Designing a minibinder for an immunity protein 63 domain

The binder covers a surface of helices and loops where aromatic and aliphatic side chains lie among positively charged arginines. This surface belongs to an immunity protein 63 domain-containing protein from Bacteroidota.

Target sequence: MSQDLLLRGDYDPIFEPYPIKVPDIQSGDTYYFSTESGLHYQVRFGKKRDNYLGNIINFSVLNEEFEDEYSETNRGEIFRIISTIIEIIRIYHEHHVHSDTYEFTGEFKETRDTQTASIRSRLYYRYAIRYLNEGWEPLLEGNKVIIRKLKS

Starting binder, 89 residues: MSALELFAKAARLDMKLFNLAFDEPGTPEEIEREFDEHSEELEGEASKSVYEALLDMADEVKDPEIRSALLSLAQEMKERIRREAERRR

In silico complex, binder last:
């Protein structure tokens, strides 16, 4: 039971998550939240092609006509966005308990160079290893963060 | 203080320094003040996390005075980590 949980039992979010709109159906795969700066995020879980227990997490901004303007001015919000994504993954896993992998990039769309994107990937990795339950390990492969269940 | 509480303090410090370096840029003195006020209780993995974050921020920041401050603070944290390791022998 507790080893099926993605996050540690003493998990307490460091940065307050934004309010999350969860799927209408508990087993749904699409989540929404909005930042204080007005960007509307969609977070969607897809299955990996060669592992139906593995998940790929996709982020997109629904009001994309404003995306570049907001992303340049909203770097301070990245920590709350990360906390919100972690909470979304936790909620998703409660309803998909057999999932063994979660993959995502640490990059959001932006007009900055690849070095700035790299610091966000390192932030994801750094936080992932602190919140994960004992049976899970984080991996950083290039700009991709992978959270994988350890074999028993 | 628990390991997660120390990590939370480190992450909050990282956020404040990130904001001062990138989003609402402050002065080198403001960055040094935030570090001094909030880093003293850090130890172990929390200290290493802040050290790595300082290096990452210094690599990305464009203002050379801010970069210099971040590198100086990273060196200070590195030295604290070294002294802590020596005391545990």
């Amino acid at each position: 039971m507790s080893q099926d949980l993605l996050l540690r039992g003493d998990y307490d979010p460091i940065f307050e998550p934004y309010p999350i709109k969860v799927p209408d159906i508990q087993s749904g795969d699409t989540y929404y939240f909005s930042t204080e700066s007005g960007l509307h995020y969609q977070v969607r879980f897809g299955k990996k092609r060669d592992n139906y227990l593995g998940n790929i997490i996709n982020f997109s901004v629904l009001n994309e006509e404003f995306e570049d303007e907001y992303s340049e001015t909203n770097r301070g919000e990245i920590f709350r966005i990360i906390s919100t994504i972690i909470e979304i993954i936790r909620i998703y896993h409660e309803h998909h308990v057999h999932s063994d992998t979660y993959e995502f990039t640490g990059e959001f769309k932006e007009t900055r160079d690849t070095q700035t994107a790299s610091i966000r990937s390192r932030l994801y990795y750094r936080y992932a290893i602190r919140y994960l339950n004992e049976g899970w390990e984080p991996l950083l492969e290039g700009n991709k963060v992978i959270i994988r269940k350890l074999k028993s | 203080m628990s390991a997660l509480e120390l990590f939370a303090k480190a992450a909050r410090l990282d956020m404040k320094l990130f904001n001062l370096a990138f989003d609402e840029p402050g002065t080198p003195e403001e960055i040094e003040r935030e570090f001094d006020e909030h880093s003293e209780e850090l130890e172990g993995e929390a200290s290493k996390s802040v050290y790595e974050a300082l290096l990452d921020m210094a690599d990305e920041v464009k203002d050379p005075e801010i970069r210099s401050a971040l590198l100086s603070l990273a060196q200070e944290m590195k030295e604290r980590i070294r002294r802590e390791a020596e005391r545990r022998r």

All structures and outcomes here are computed, not measured, so read every effect on binding as a prediction.

1. What do the binder substitutions Phe7Lys, Arg12Gln and Glu60Asp do? The candidate ranks lower than the start. Originally, Phe7 in helix 1 rests against the target's Ile14, Tyr127 and Arg130, Arg12 hydrogen-bonds to the backbone of target Ile14, and Glu60 in helix 3 meets target Gln115 and Ile119. The candidate cannot be placed reliably, so its new contacts are unknown.

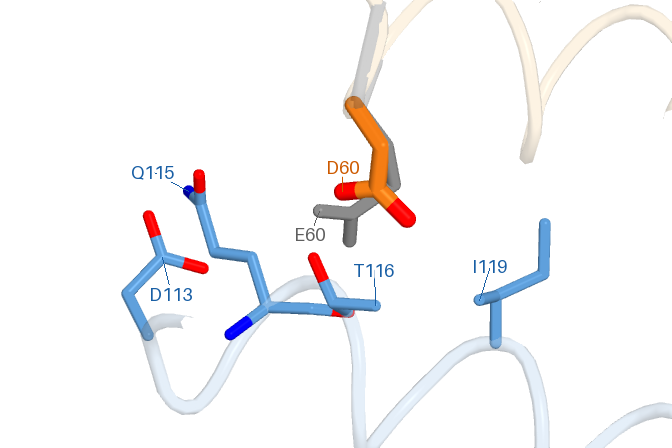
Glu60Asp is overlaid on the earlier pose, with the old side chain gray, the new one orange, and target residues including Gln115 and Ile119 blue. Each close-up shows one of several predicted models, with close polar atoms joined by dashes; the discussion ignores those that don't recur across predictions.

2. How do Asp23Gln, Glu45Gln and Ser49Arg fare? They rank lower than the start, with an uncertain binding position. Asp23 originally hydrogen-bonds to the backbone of target Gly76, while Glu45 and Ser49 graze target Arg130 and Arg126, respectively. Removing acids and adding an arginine may suit this positive surface poorly.

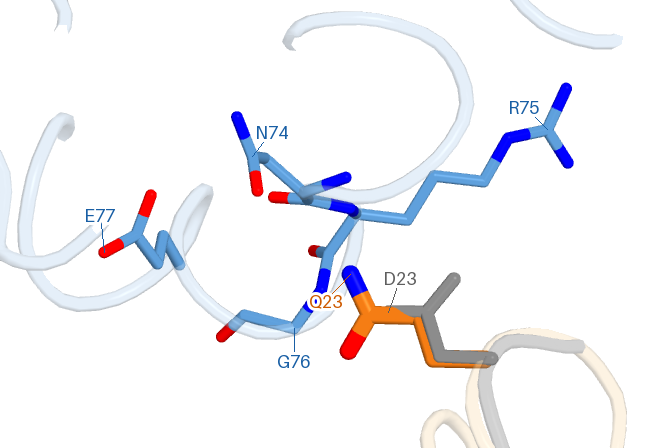
Asp23Gln is overlaid on the earlier pose beside target Arg75 and Gly76.

3. What about Ala11Val, Phe18Gln and Met57Ile? This combination ranks lower. In the start, Ala11 nestles against target Ile14, Phe15 and Tyr127, Phe18 covers target Phe79 and Ile119, and Met57 just reaches Ile119. Trading a ring for a polar amide may cost hydrophobic contact, but no dependable complex emerges to show it.

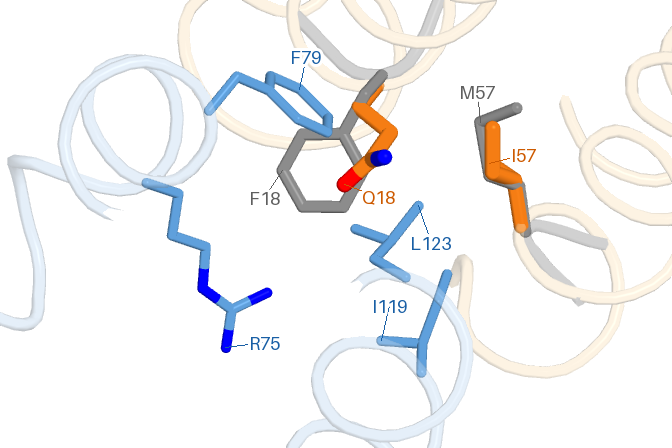
Phe18Gln and Met57Ile are overlaid on the earlier pose near target Phe79, Ile119 and Leu123.

4. Where do Asp14Tyr, Asp23Leu and Glu45Lys leave the design? It ranks lower, and its placement is unresolved. The original acids lie by target Phe79, Arg75 and Arg130, respectively. As in candidate 2, the binder grows more positive opposite arginines, a plausible penalty.

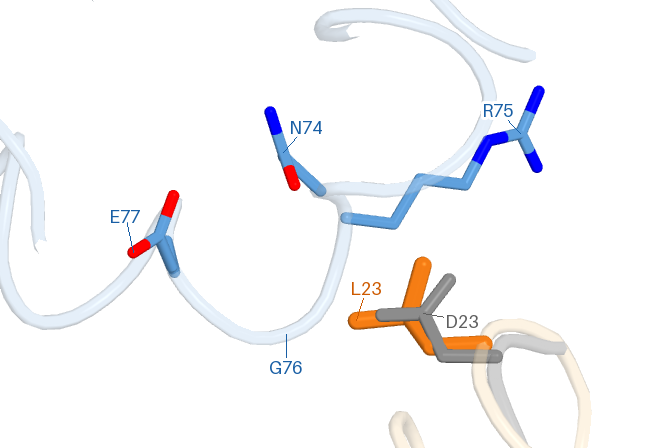
Asp23Leu is overlaid on the earlier pose by target Asn74, Arg75 and Gly76.

5. What follows from Phe7Leu, Glu45Val and Glu52Asp? The result ranks lower than the start. Leucine lacks the ring that meets target Tyr127, valine removes a charge near target Arg130, and aspartate shortens a side chain that only brushes target Arg126. Without a trustworthy arrangement of the two chains, the cause stays open.

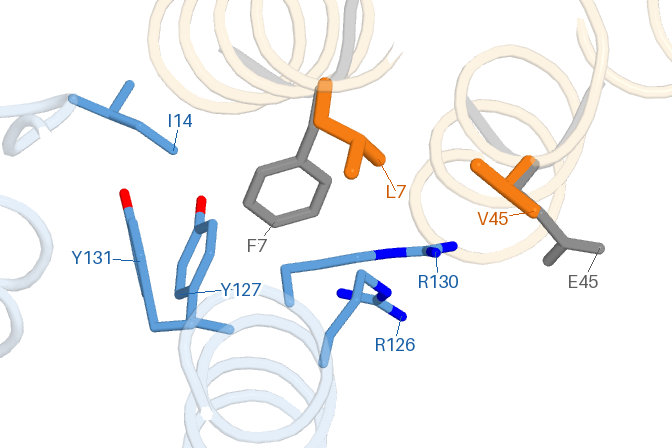
Phe7Leu and Glu45Val are overlaid on the earlier pose with target Ile14, Tyr127 and Arg130.

6. How does a candidate with Phe7Leu, Phe18Tyr and Asp23Asn compare? It ranks lower. The substitutions remove the ring beside target Tyr127, add a hydroxyl to the ring facing target Phe79, and neutralize the acid by target Arg75. Each is chemically modest, yet together they leave the binding position in doubt.

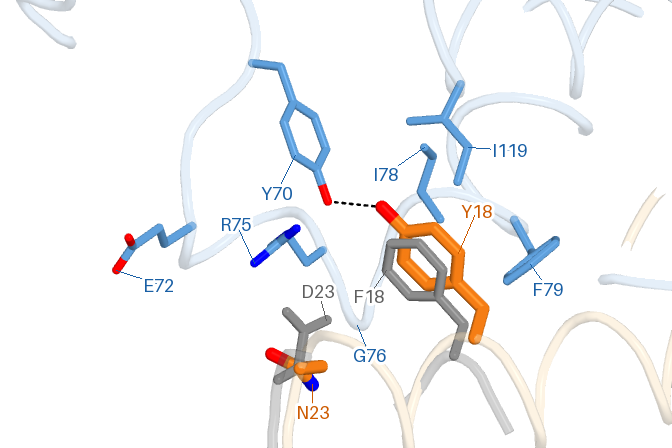
Phe18Tyr and Asp23Asn appear with target Arg75, Gly76, Phe79 and Ile119.

7. What happens with Ala11Arg, Asp23Pro and Glu60Asp? The candidate ranks lower, so the start remains the best design so far. Arginine may crowd alanine's niche by target Phe15 and Tyr127, proline may disturb the hydrogen bond to target Gly76, and aspartate has less reach toward target Ile119. No reliable model of the complex confirms these ideas.

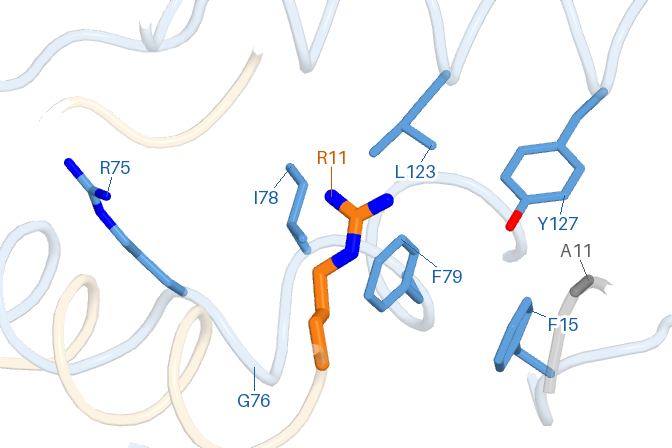
Ala11Arg is overlaid on the earlier pose among target Phe15, Phe79, Leu123 and Tyr127.

8. What does Met57Tyr do alone? It ranks far higher and is carried forward as the best design so far. Where methionine only skims target Ile119, this helix 3 tyrosine lies against it and hydrogen-bonds to target Arg126. Binder Asp14 also gains contact with target Phe79, a salt bridge to Arg126 and a hydrogen bond to Tyr127, although binder Phe18 loses Ile119. A ring tipped with a hydroxyl appears to suit this boundary between hydrophobic and charged surface.

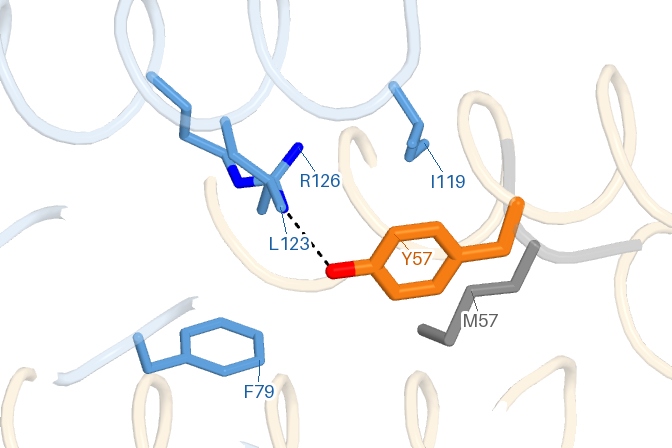
Met57Tyr is shown with target Phe79, Ile119, Leu123 and Arg126.

9. What if that position then undergoes Tyr57Asp? The design ranks far lower, and tyrosine stays. Aspartate loses the hydrogen bond to target Arg126 and scarcely reaches Ile119. New contacts from binder Phe18 to Ile119 and binder Ala53 to Arg126 do not compensate, suggesting that this position needs bulk and reach.

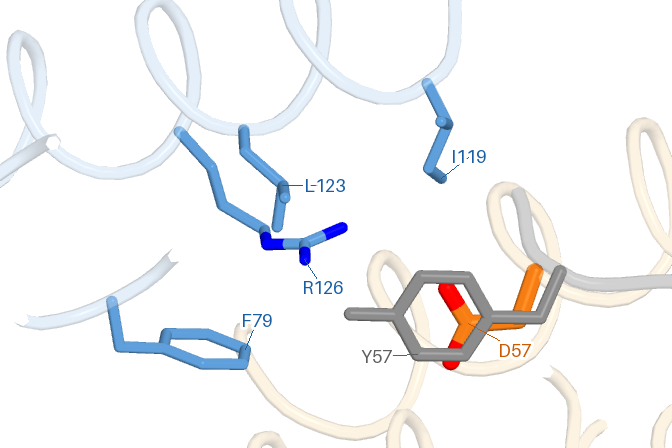
Tyr57Asp is drawn beside target Phe79, Ile119, Leu123 and Arg126.

10. How do Ala3Pro, Met15Glu and Ala69Leu affect the Tyr57 design? It ranks about the same, and they are not kept. Glu15 preserves methionine's contacts with target Phe15 and Phe79, perhaps through its methylene groups. Pro3 newly brushes target Arg130, binder Phe18 regains target Ile119, and position 69 in helix 4 stays off the interface.

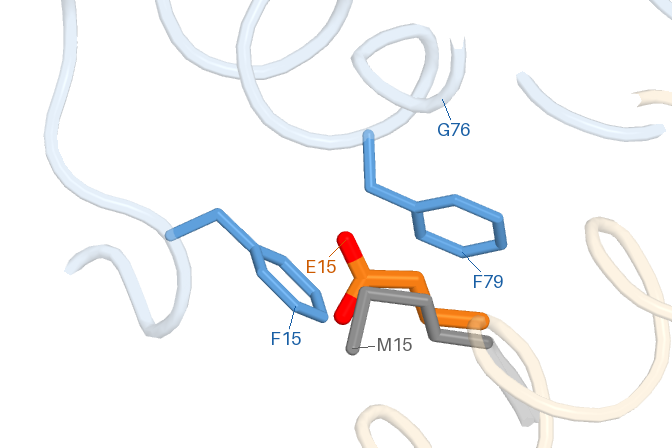
Met15Glu appears with target Phe15, Gly76 and Phe79.

11. What comes of Ser49Leu, Ser68Glu and Leu71Arg? This candidate ranks higher, and all three join Tyr57 in the best design so far. Serine hardly meets target Arg126, whereas Leu49 in helix 3 settles against Arg126, Tyr127 and Arg130. Binder Phe7 adds contact with target Tyr131, and binder Glu45 and Glu52 form salt bridges with Arg130. Leucine plausibly fits the arginines' hydrocarbon stems, but it is not tested apart from the helix 4 substitutions, which make no lasting target contact.

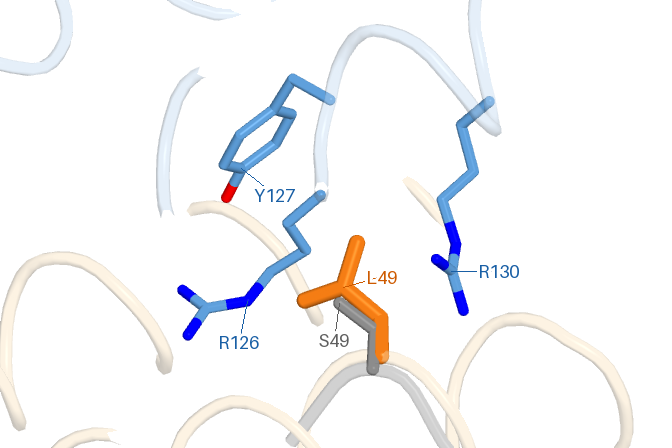
Ser49Leu is shown beside target Arg126, Tyr127 and Arg130.

12. How does that design respond to Leu4Arg, Met15Glu and Lys78Leu? It ranks far lower. The binder shifts: position 4 leaves target Asp10, and position 15 leaves target Phe15, Gly76 and Phe79. Binder Asn19 loses its hydrogen bond to the Gly76 backbone, while Phe18 picks up target Arg75. Binder position 78 is off the interface throughout. Since candidate 10 tolerates Met15Glu, the loss may reflect the other substitutions or their combination.

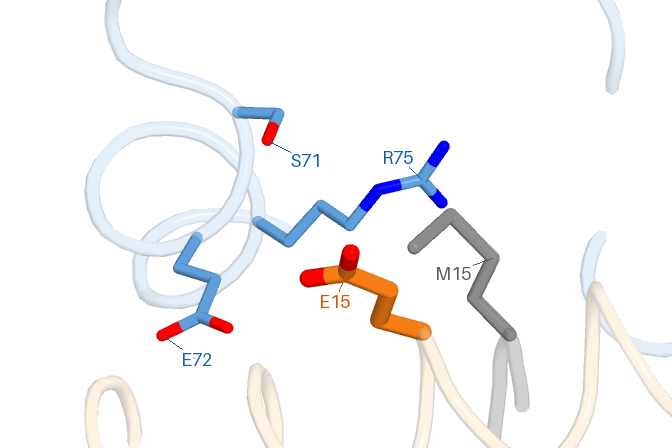
Met15Glu appears near target Ser71, Glu72 and Arg75, with the old binder overlaid on the new pose.

13. Where do Phe7Gly, Met15Ala and Phe18Val land? They rank far lower than the best design so far, with no credible placement. In that design, Phe7 touches target Ile14, Tyr127, Arg130 and Tyr131, Met15 spans target Phe15, Gly76 and Phe79, and Phe18 meets target Ile78, Phe79 and Leu123. Shrinking all three probably strips away much of helix 1's hydrophobic face.

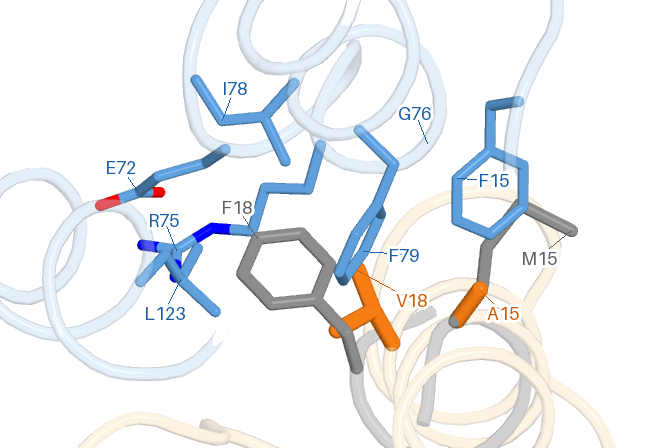
Phe18Val and Met15Ala are drawn with target Phe15, Ile78, Phe79 and Leu123.

14. What is the effect of Phe7Arg, Ala11Gly and Phe18Pro? The candidate ranks far lower, and its contacts cannot be assigned. Arginine puts positive charge where a ring meets target Arg130, glycine removes the methyl facing target Phe15, and proline replaces the ring on target Phe79. Glycine and proline may also destabilize helix 1.

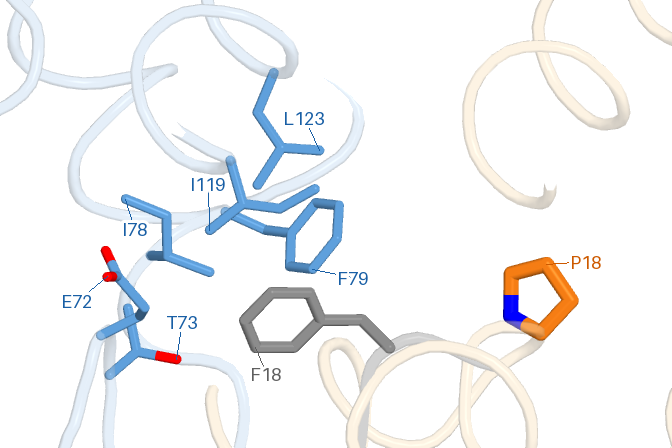
Phe18Pro is overlaid on the earlier pose near target Ile78, Phe79 and Leu123.

15. How does Tyr57Glu fare by itself? It ranks lower. Tyrosine's contact with target Leu123 and its hydrogen bond to Arg126 disappear, and only a glancing touch on Ile119 remains. Binder Met15 and Asn19 also lose contact with target Gly76, and Asp23 loses its hydrogen bond to the backbone of target Arg75. As with aspartate, negative charge seems no substitute for the ring.

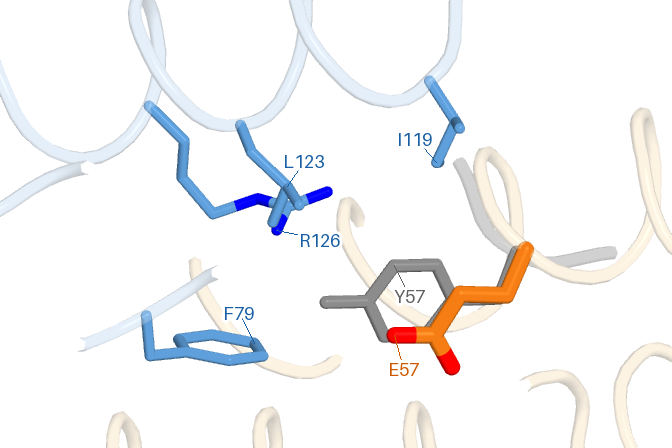
Tyr57Glu is shown with target Phe79, Ile119, Leu123 and Arg126.

The best design overall is candidate 11, which carries Ser49Leu, Met57Tyr, Ser68Glu and Leu71Arg. It ranks far higher than the start, and its interface is predicted with confidence.

Final sequence: MSALELFAKAARLDMKLFNLAFDEPGTPEEIEREFDEHSEELEGEASKLVYEALLDYADEVKDPEIREALRSLAQEMKERIRREAERRR

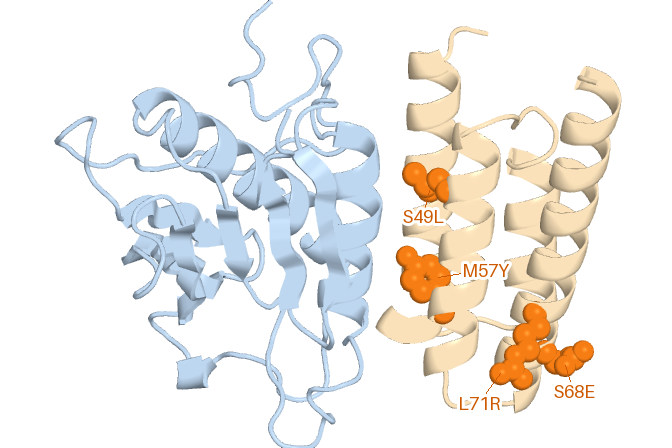
The final complex shows the target in pale blue and the binder in pale orange, with side chains that differ from the start as orange spheres.

The predictions favor a hydrophobic face on binder helix 1: Phe7 and a small Ala11 against target Ile14 and Tyr127, with Met15 and Phe18 around target Phe79. These positions change only in groups, so their separate importance is uncertain, and position 15 accepts glutamate in one setting. Binder Asn19 and Asp23 add hydrogen bonds to the backbone of the target loop around Gly76.

On helix 3, the clearest preference is tyrosine at 57, covering target Ile119 and Leu123 while hydrogen-bonding to Arg126. Leucine at 49 also appears favorable. Around them, binder Asp14, Glu45, Glu52 and Asp56 pair with the target's Arg122, Arg126 and Arg130. The predictions disfavor acids at 57, along with combinations that remove helix 1's aromatic rings, put glycine or proline along its contact face, or add positive charge opposite the arginines.